# Side-chain preferences at a minibinder interface with a pyocin knob domain-containing protein

The target is a pyocin knob domain-containing protein from Phocaeicola plebeius.

Target sequence: MGGLLGINPSWLRWKGVLEIEVDVNTIIEPGIYQILSSHTGNNKPPIFGLLEVYGDEKGANITVQRVTSFTTNTSVQRVKSSANNWTQWE

Starting minibinder sequence: SSAANHAMNMFLIDLRIGIHLSPERLLLIVKNSYKNAKTDLKNMASGSQKREFKRLVNQKIKELEKKAKKDPKFKETIKVLRGIIKEVMSAN

Computed backbone of the complex, before any changes:
């Protein structure tokens, strides 16, 4: 059904709770994750909650990460604009 | 008290989500969540806040006791949670 509407189904997939030790820079597969306040891995956002990942893994090398807090009605985002470069969380 | 409420909410959210994961993942979540929340939880000024924290965490301990009957790896998390309650309840 989602493909018939031109929506990429991978963007709507629930990916689950991030392992707390993973480097957030490695989370490039599109989908919806949770990142908990207990996260210990590198490059974690300054807030925690729902992590949305958008992008095309096939060599476009553009990834957007947005985190929306469960508790403070705030969000931050960043973009991977090259293979090894992420903008700051803001 | 605002910082204590925030710390309690963060810890309980992590626990409420983490309880559905494997015992290994839950244990890491609980330990690291408390590491982050510890100072503020221990500085709760109100006895009623402390009792509410204890009540909510004990609720999750009861759930984990049922899980531990089938998977005893949950027993370590129960032990850690009970220790956290003791630390928080004994703090001034």
């Amino acid at each position: 059904m989602g493909g018939l509407l031109g929506i990429n189904p991978s963007w709507l997939r629930w990916k689950g709770v991030l392992e707390i030790e993973v480097d957030v820079n490695t989370i490039i597969e599109p989908g919806i994750y949770q990142i908990l306040s207990s996260h210990t891995g590198n490059n974690k956002p300054p807030i925690f909650g729902l992590l949305e990942v958008y992008g095309d893994e096939k060599g476009a090398n553009i990834t957007v990460q947005r985190v929306t807090s469960f508790t403070t009605n705030t969000s931050v985002q960043r973009v991977k604009s090259s293979a090894n470069n992420w903008t700051q969380w803001e | 008290s605002s910082a204590a409420n925030h710390a309690m909410n963060m810890f309980l959210i992590d626990l409420r989500i983490g309880i559905h994961l494997s015992p290994e993942r839950l244990l890491l979540i609980v330990k690291n969540s408390y590491k982050n929340a510890k100072t503020d939880l221990k500085n709760m000024a109100s006895g009623s806040q402390k009792r509410e924290f204890k009540r909510l965490v004990n609720q999750k301990i009861k759930e984990l006791e049922k899980k531990a009957k089938k998977d005893p790896k949950f027993k370590e998390t129960i032990k850690v949670l009970r220790g956290i309650i003791k630390e928080v309840m004994s703090a001034n």

All structures and binding effects described here are predicted by computation, and none has been measured in the laboratory.

## The binder's loop and the start of its second helix

The first variant changes binder arginine 25 to lysine. In the starting design, the initial parent, this second-helix arginine hydrogen-bonds to the backbone of target Val17 and rests against Glu19. The modelled interface deteriorates. Lysine forms a salt bridge with Glu19 but loses the backbone bond, while binder Ile29 gains target Ile20 and binder Met10 leaves target Thr71. Positive charge alone probably cannot replace arginine's broad hydrogen-bonding tip.

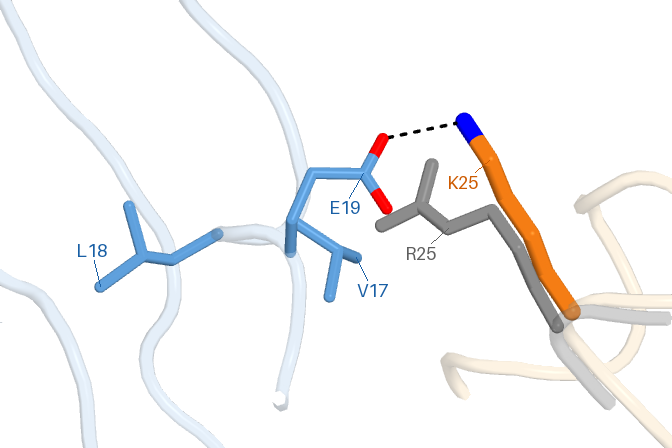
Arginine 25 to lysine beside target Val17, Leu18 and Glu19, with the old side chain in gray, the new one in orange and target residues in blue. Throughout, dashed lines are the polar contacts of just the one model drawn; some don't hold up in repeat predictions, and the text doesn't count them.

In the binder's loop, leucine 21, which lies against target Val17, is changed to methionine. The modelled interface deteriorates sharply, and the variant has no reliable predicted placement on the target. Methionine is also hydrophobic, so its longer, more flexible shape may be the difficulty.

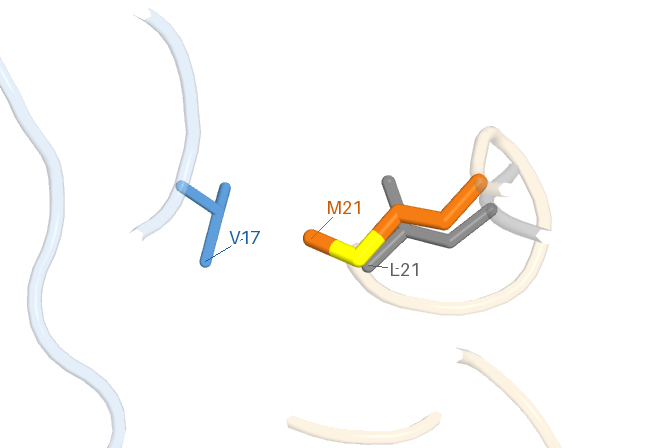
Leucine 21 to methionine, with target Val17.

The next mutation is leucine 28 to lysine, at a second-helix position that contacts target Ile20 and Glu21. Here the modelled interface improves. Lys28 trades the leucine's packing for a salt bridge with Glu21, and binder Met10 loses contact with target Thr71. An acidic neighbour plausibly suits a positive partner better than a hydrocarbon. This variant becomes the parent.

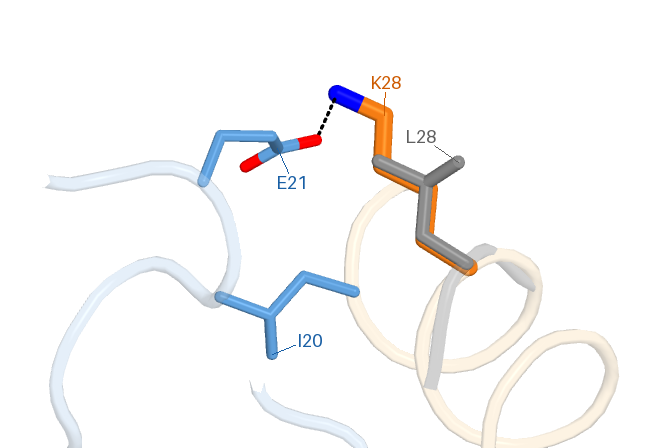
Leucine 28 to lysine, with target Ile20 and Glu21.

On this parent, binder leucine 21, still next to target Val17, is mutated to tryptophan. A large deterioration of the modelled interface follows. No dependable binding geometry emerges, perhaps because the loop has too little room for the double ring.

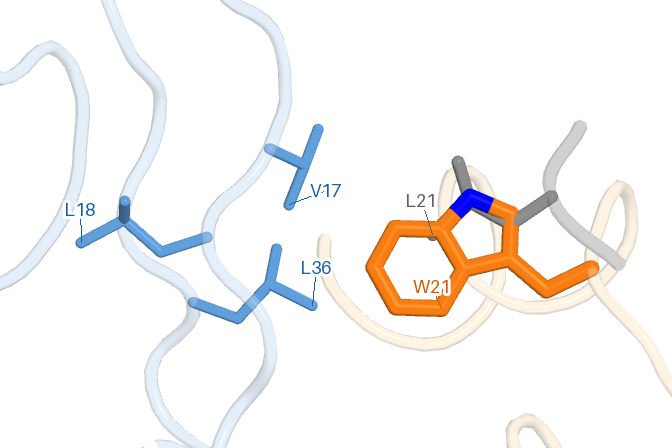
Leucine 21 to tryptophan, with target Val17, Leu18 and Leu36.

Binder arginine 25 to tyrosine comes next. In the current parent, the arginine hydrogen-bonds to the backbones of target Val17 and Leu18, and both packs and forms a salt bridge with Glu19. The modelled interface deteriorates severely, leaving the binder's position uncertain. A rigid, neutral ring presumably cannot reproduce this combination of reach, hydrogen bonding and charge.

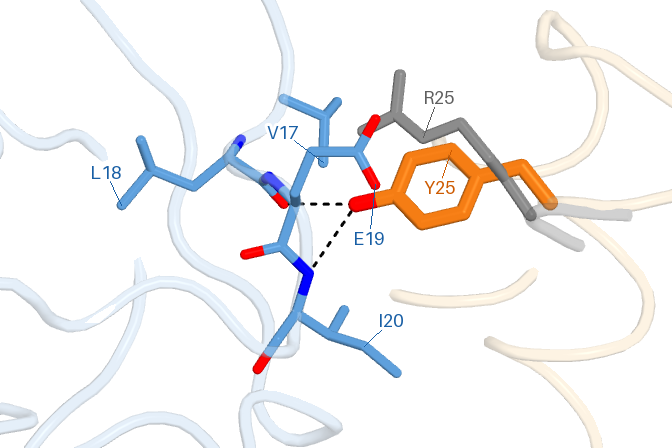
Arginine 25 to tyrosine, with target Val17, Leu18, Glu19 and Ile20.

## The first helix and the neighbouring contacts

Isoleucine 17, in the binder's first helix, sits against target Gln34, Leu36 and Phe70. When it is changed to tyrosine, the modelled interface is essentially unchanged. The ring keeps these partners and also reaches target Val17, while binder Asp14 picks up target Leu36. The site seems to have space for a larger residue without rewarding it, and the parent is retained.

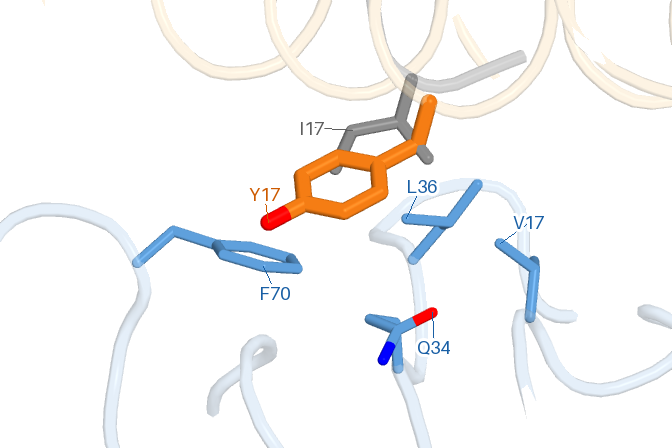
Isoleucine 17 to tyrosine, with target Val17, Gln34, Leu36 and Phe70.

Binder arginine 25 to lysine is now tested with Lys28 present, where the arginine engages target Glu19 and the backbones of Val17 and Leu18. Once again the modelled interface deteriorates. Lysine preserves the salt bridge but neither the backbone bonds nor the packing on Glu19, which suggests that these interactions matter beyond the charge pairing.

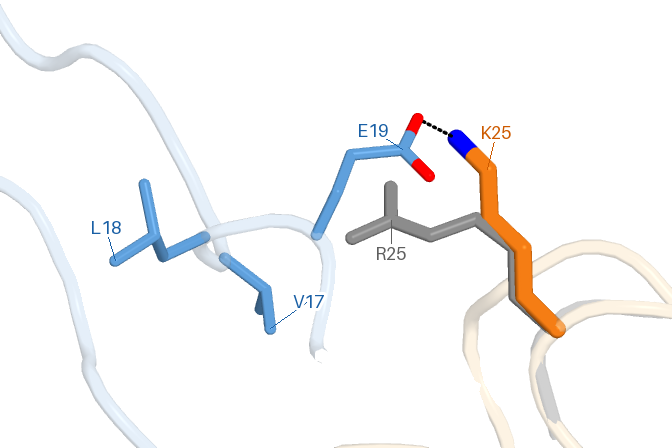
Arginine 25 to lysine in the Lys28 parent, with target Val17, Leu18 and Glu19.

Another variant takes binder isoleucine 17 to threonine, placing a small polar residue where the parent touches target Gln34, Leu36 and Phe70. The modelled interface holds steady. Threonine contacts target Val17 and Leu36 and hydrogen-bonds to Gln34, but no longer reaches Phe70. The new bond may offset the lost packing, and the parent keeps its isoleucine.

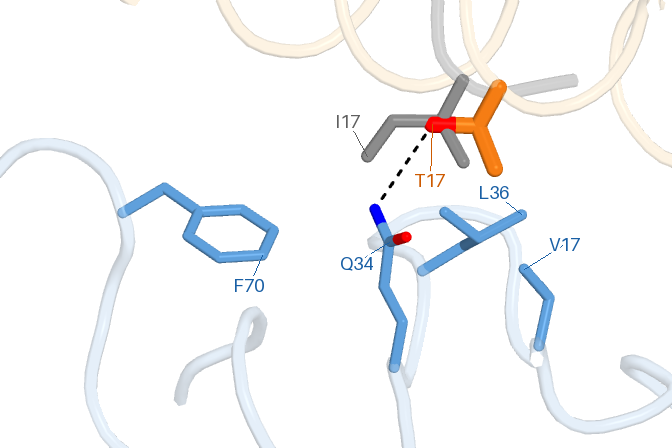
Isoleucine 17 to threonine, with target Val17, Gln34, Leu36 and Phe70.

Serine 33, on the binder's second helix, only grazes target Ser37 and Ser38. With the mutation of serine 33 to aspartate, the modelled interface deteriorates greatly, and no credible docked arrangement is found. The serine's faint contacts do not explain this. A larger side chain may crowd the site, with the added cost of a negative charge close to binder Asp14, which binds the same target serines.

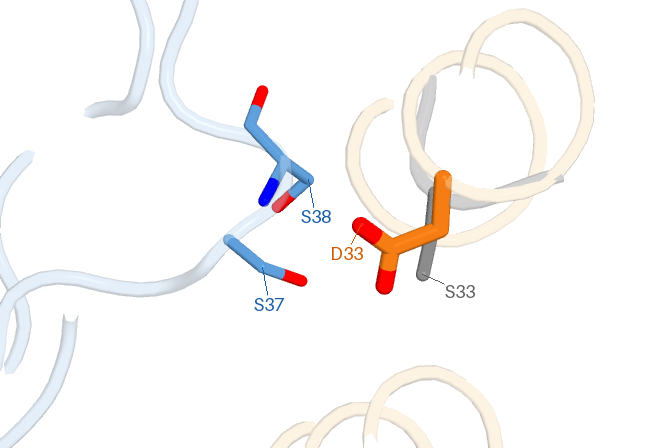
Serine 33 to aspartate, with the variant laid onto the parent's pose beside target Ser37 and Ser38.

Back in the loop, binder leucine 21 to phenylalanine puts an aromatic ring in place of the side chain adjoining target Val17. The modelled interface deteriorates substantially. Phe21 still meets Val17, but binder Ile17 loses target Gln34 and Phe70, and binder Arg25 loses its bond to the target Leu18 backbone. The ring appears to fit only by disturbing the contacts on either side.

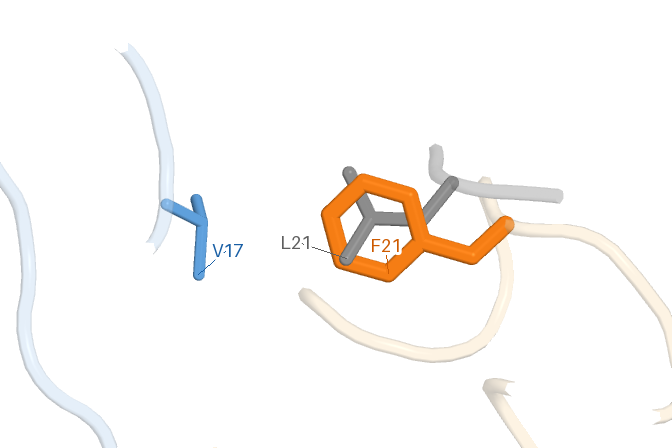
Leucine 21 to phenylalanine, with target Val17.

The first helix carries aspartate 14, which hydrogen-bonds to both the backbones and side chains of target Ser37 and Ser38. Changing aspartate 14 to glutamate makes the modelled interface deteriorate. Glutamate retains these bonds and packs against target Leu36 and Ser37, so the contacts alone do not account for the result. Its extra methylene may make the same network more strained or more costly to hold still.

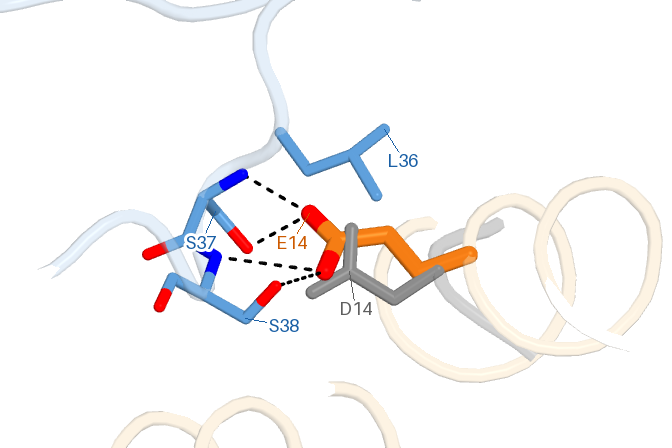
Aspartate 14 to glutamate, with target Leu36, Ser37 and Ser38.

One turn earlier on that helix, methionine 10 is changed to alanine. In the current parent, the methionine lies against target Ser37 and Phe48. The modelled interface improves. Ala10 keeps the contact with Phe48, and binder Ile13 now reaches that ring as well. Removing a long, flexible side chain probably lets the helix settle more snugly against the target. The mutation is carried forward alongside Lys28 in a new parent.

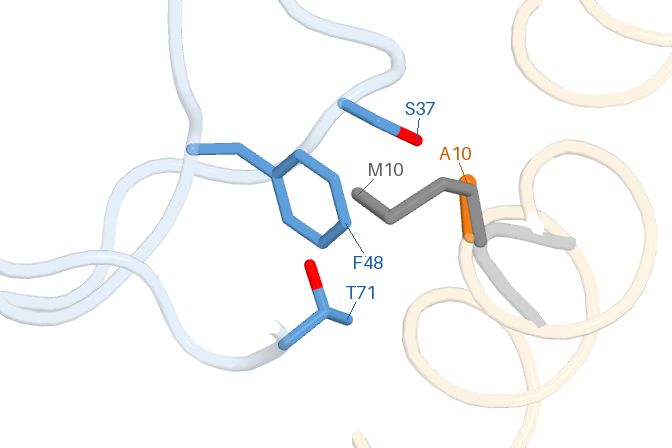
Methionine 10 to alanine, with target Ser37, Phe48 and Thr71.

## Contacts with the target loops around Val17 and Ser37

Binder asparagine 36, further along the second helix, hydrogen-bonds to the backbone of target Ser37. After the mutation of asparagine 36 to phenylalanine, the modelled interface is about as good as before. The ring gives up that bond and lies on target Ser38 and Thr40 instead. Packing seems to compensate for the polar contact, and the parent stands.

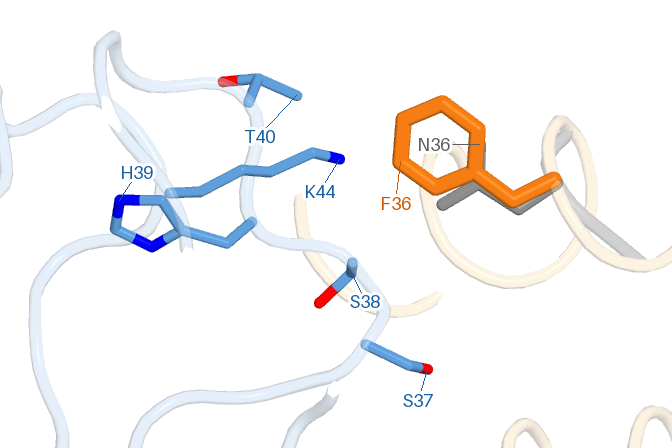
Asparagine 36 to phenylalanine, with target Ser37, Ser38, His39, Thr40 and Lys44.

Binder arginine 25 to glutamate reverses the charge of the residue that pairs with target Glu19 and bonds to the Val17 and Leu18 backbones. The modelled interface deteriorates. Glu25 loses the salt bridge and these bonds, although it stays against Glu19 and hydrogen-bonds to the backbone of target Ile20. Binder Ile17 also gains target Val17, and binder Lys28 packs against target Glu21. These additions apparently fall short of replacing the arginine's network, particularly with like charges now adjacent.

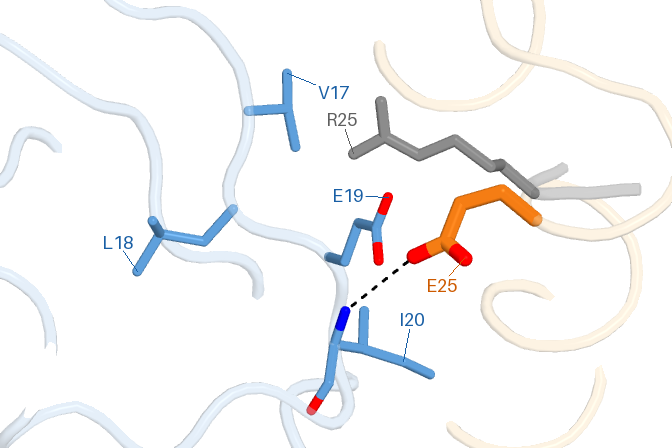
Arginine 25 to glutamate, with target Val17, Leu18, Glu19 and Ile20.

At the loop's contact with target Val17, binder leucine 21 is mutated to valine. The modelled interface shows no appreciable change, so the parent is kept. Val21 maintains the contact, although binder Arg25 loses its salt bridge with target Glu19. Taken with methionine, tryptophan and phenylalanine, this suggests that the position accepts compact, branched side chains but not longer or bulkier ones.

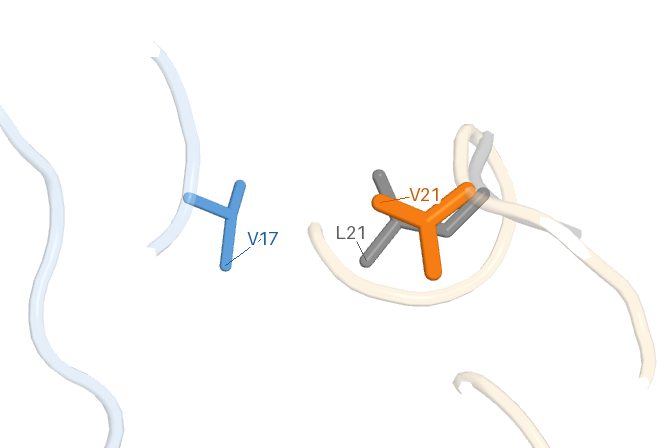
Leucine 21 to valine, with target Val17.

Binder aspartate 14 to asparagine keeps the size but removes the charge of the residue that rests on target Ser37 and hydrogen-bonds to it and Ser38. The modelled interface deteriorates drastically, and the complex can no longer be predicted with any assurance. A carboxylate accepts hydrogen bonds at both oxygens, whereas an amide swaps one oxygen for a donor group. Since glutamate does less harm, the serines likely need the carboxylate above all, and preferably at aspartate's length.

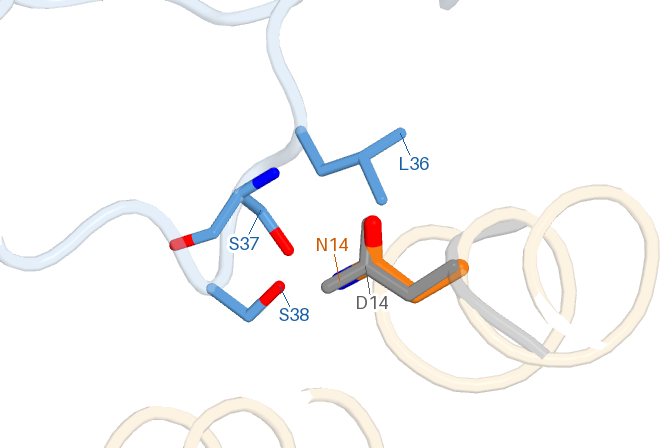
Aspartate 14 to asparagine, with the variant laid onto the parent's pose beside target Leu36, Ser37 and Ser38.

On the second helix, asparagine 32 touches target Ile20, Ser38 and Thr40. Changing asparagine 32 to threonine leaves the modelled interface much as it was. Threonine retains only Ser38, while binder Ile17 gains target Val17. The asparagine's wider packing may therefore contribute little, though it remains in the parent.

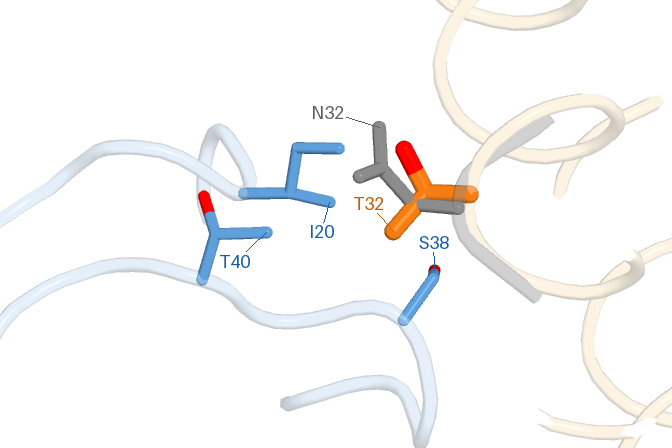
Asparagine 32 to threonine, with target Ile20, Ser38 and Thr40.

The adjacent binder residue, which lies at the very edge of contact with target Ser37 and Ser38, is mutated from serine 33 to asparagine. The modelled interface deteriorates. Asn33 makes a hydrogen bond to Ser37, but binder Asn32 loses target Ser38 and binder Asn36 loses its bond to the Ser37 backbone. As with aspartate, the larger side chain probably crowds the site, and the milder penalty here may reflect the absence of charge.

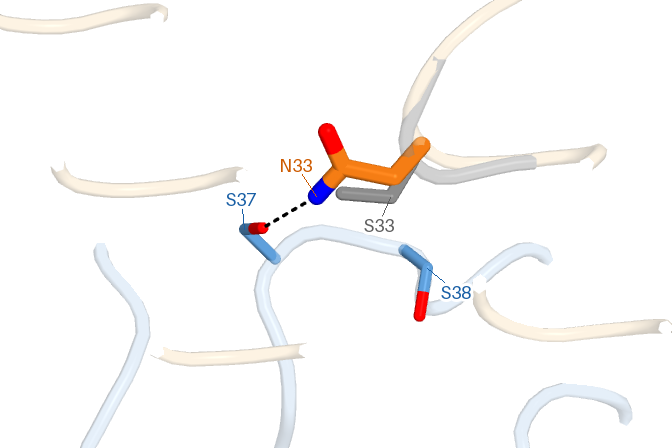
Serine 33 to asparagine, with target Ser37 and Ser38.

## The interface as a whole

The best design combines leucine 28 to lysine with methionine 10 to alanine. Its modelled interface improves greatly on that of the starting design and is predicted with confidence.

Final minibinder sequence: SSAANHAMNAFLIDLRIGIHLSPERLLKIVKNSYKNAKTDLKNMASGSQKREFKRLVNQKIKELEKKAKKDPKFKETIKVLRGIIKEVMSAN

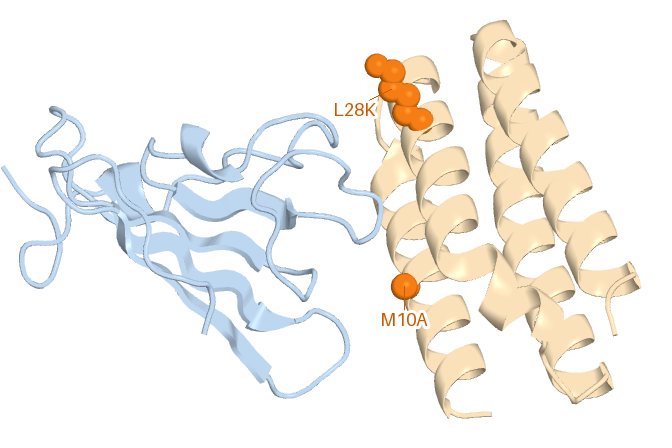
The final complex, with the target in pale blue, the binder in pale orange and the side chains that differ from the start, Ala10 and Lys28, as orange spheres.

The predictions favor a binder held by two polar anchors. Binder Asp14 presents a short carboxylate to target Ser37 and Ser38, and binder Arg25 bonds to the backbones of target Val17 and Leu18 while engaging Glu19. Even close chemical relatives of these residues fare worse. Beside the arginine, lysine at binder position 28 is preferred to leucine as a partner for target Glu21.

The packing positions appear to reward fit more than bulk. Alanine at binder position 10 is favored over methionine and shares target Phe48 with binder Ile13, which also touches Phe70. Binder position 21 calls for leucine or valine against target Val17, and position 33 does best as a small serine. Binder positions 17, 32 and 36 tolerate the substitutions tried, but gain nothing from them.

The predictions argue against lengthening or neutralizing binder Asp14, replacing Arg25, placing long or aromatic side chains at position 21, and crowding the target's serine pair from position 33.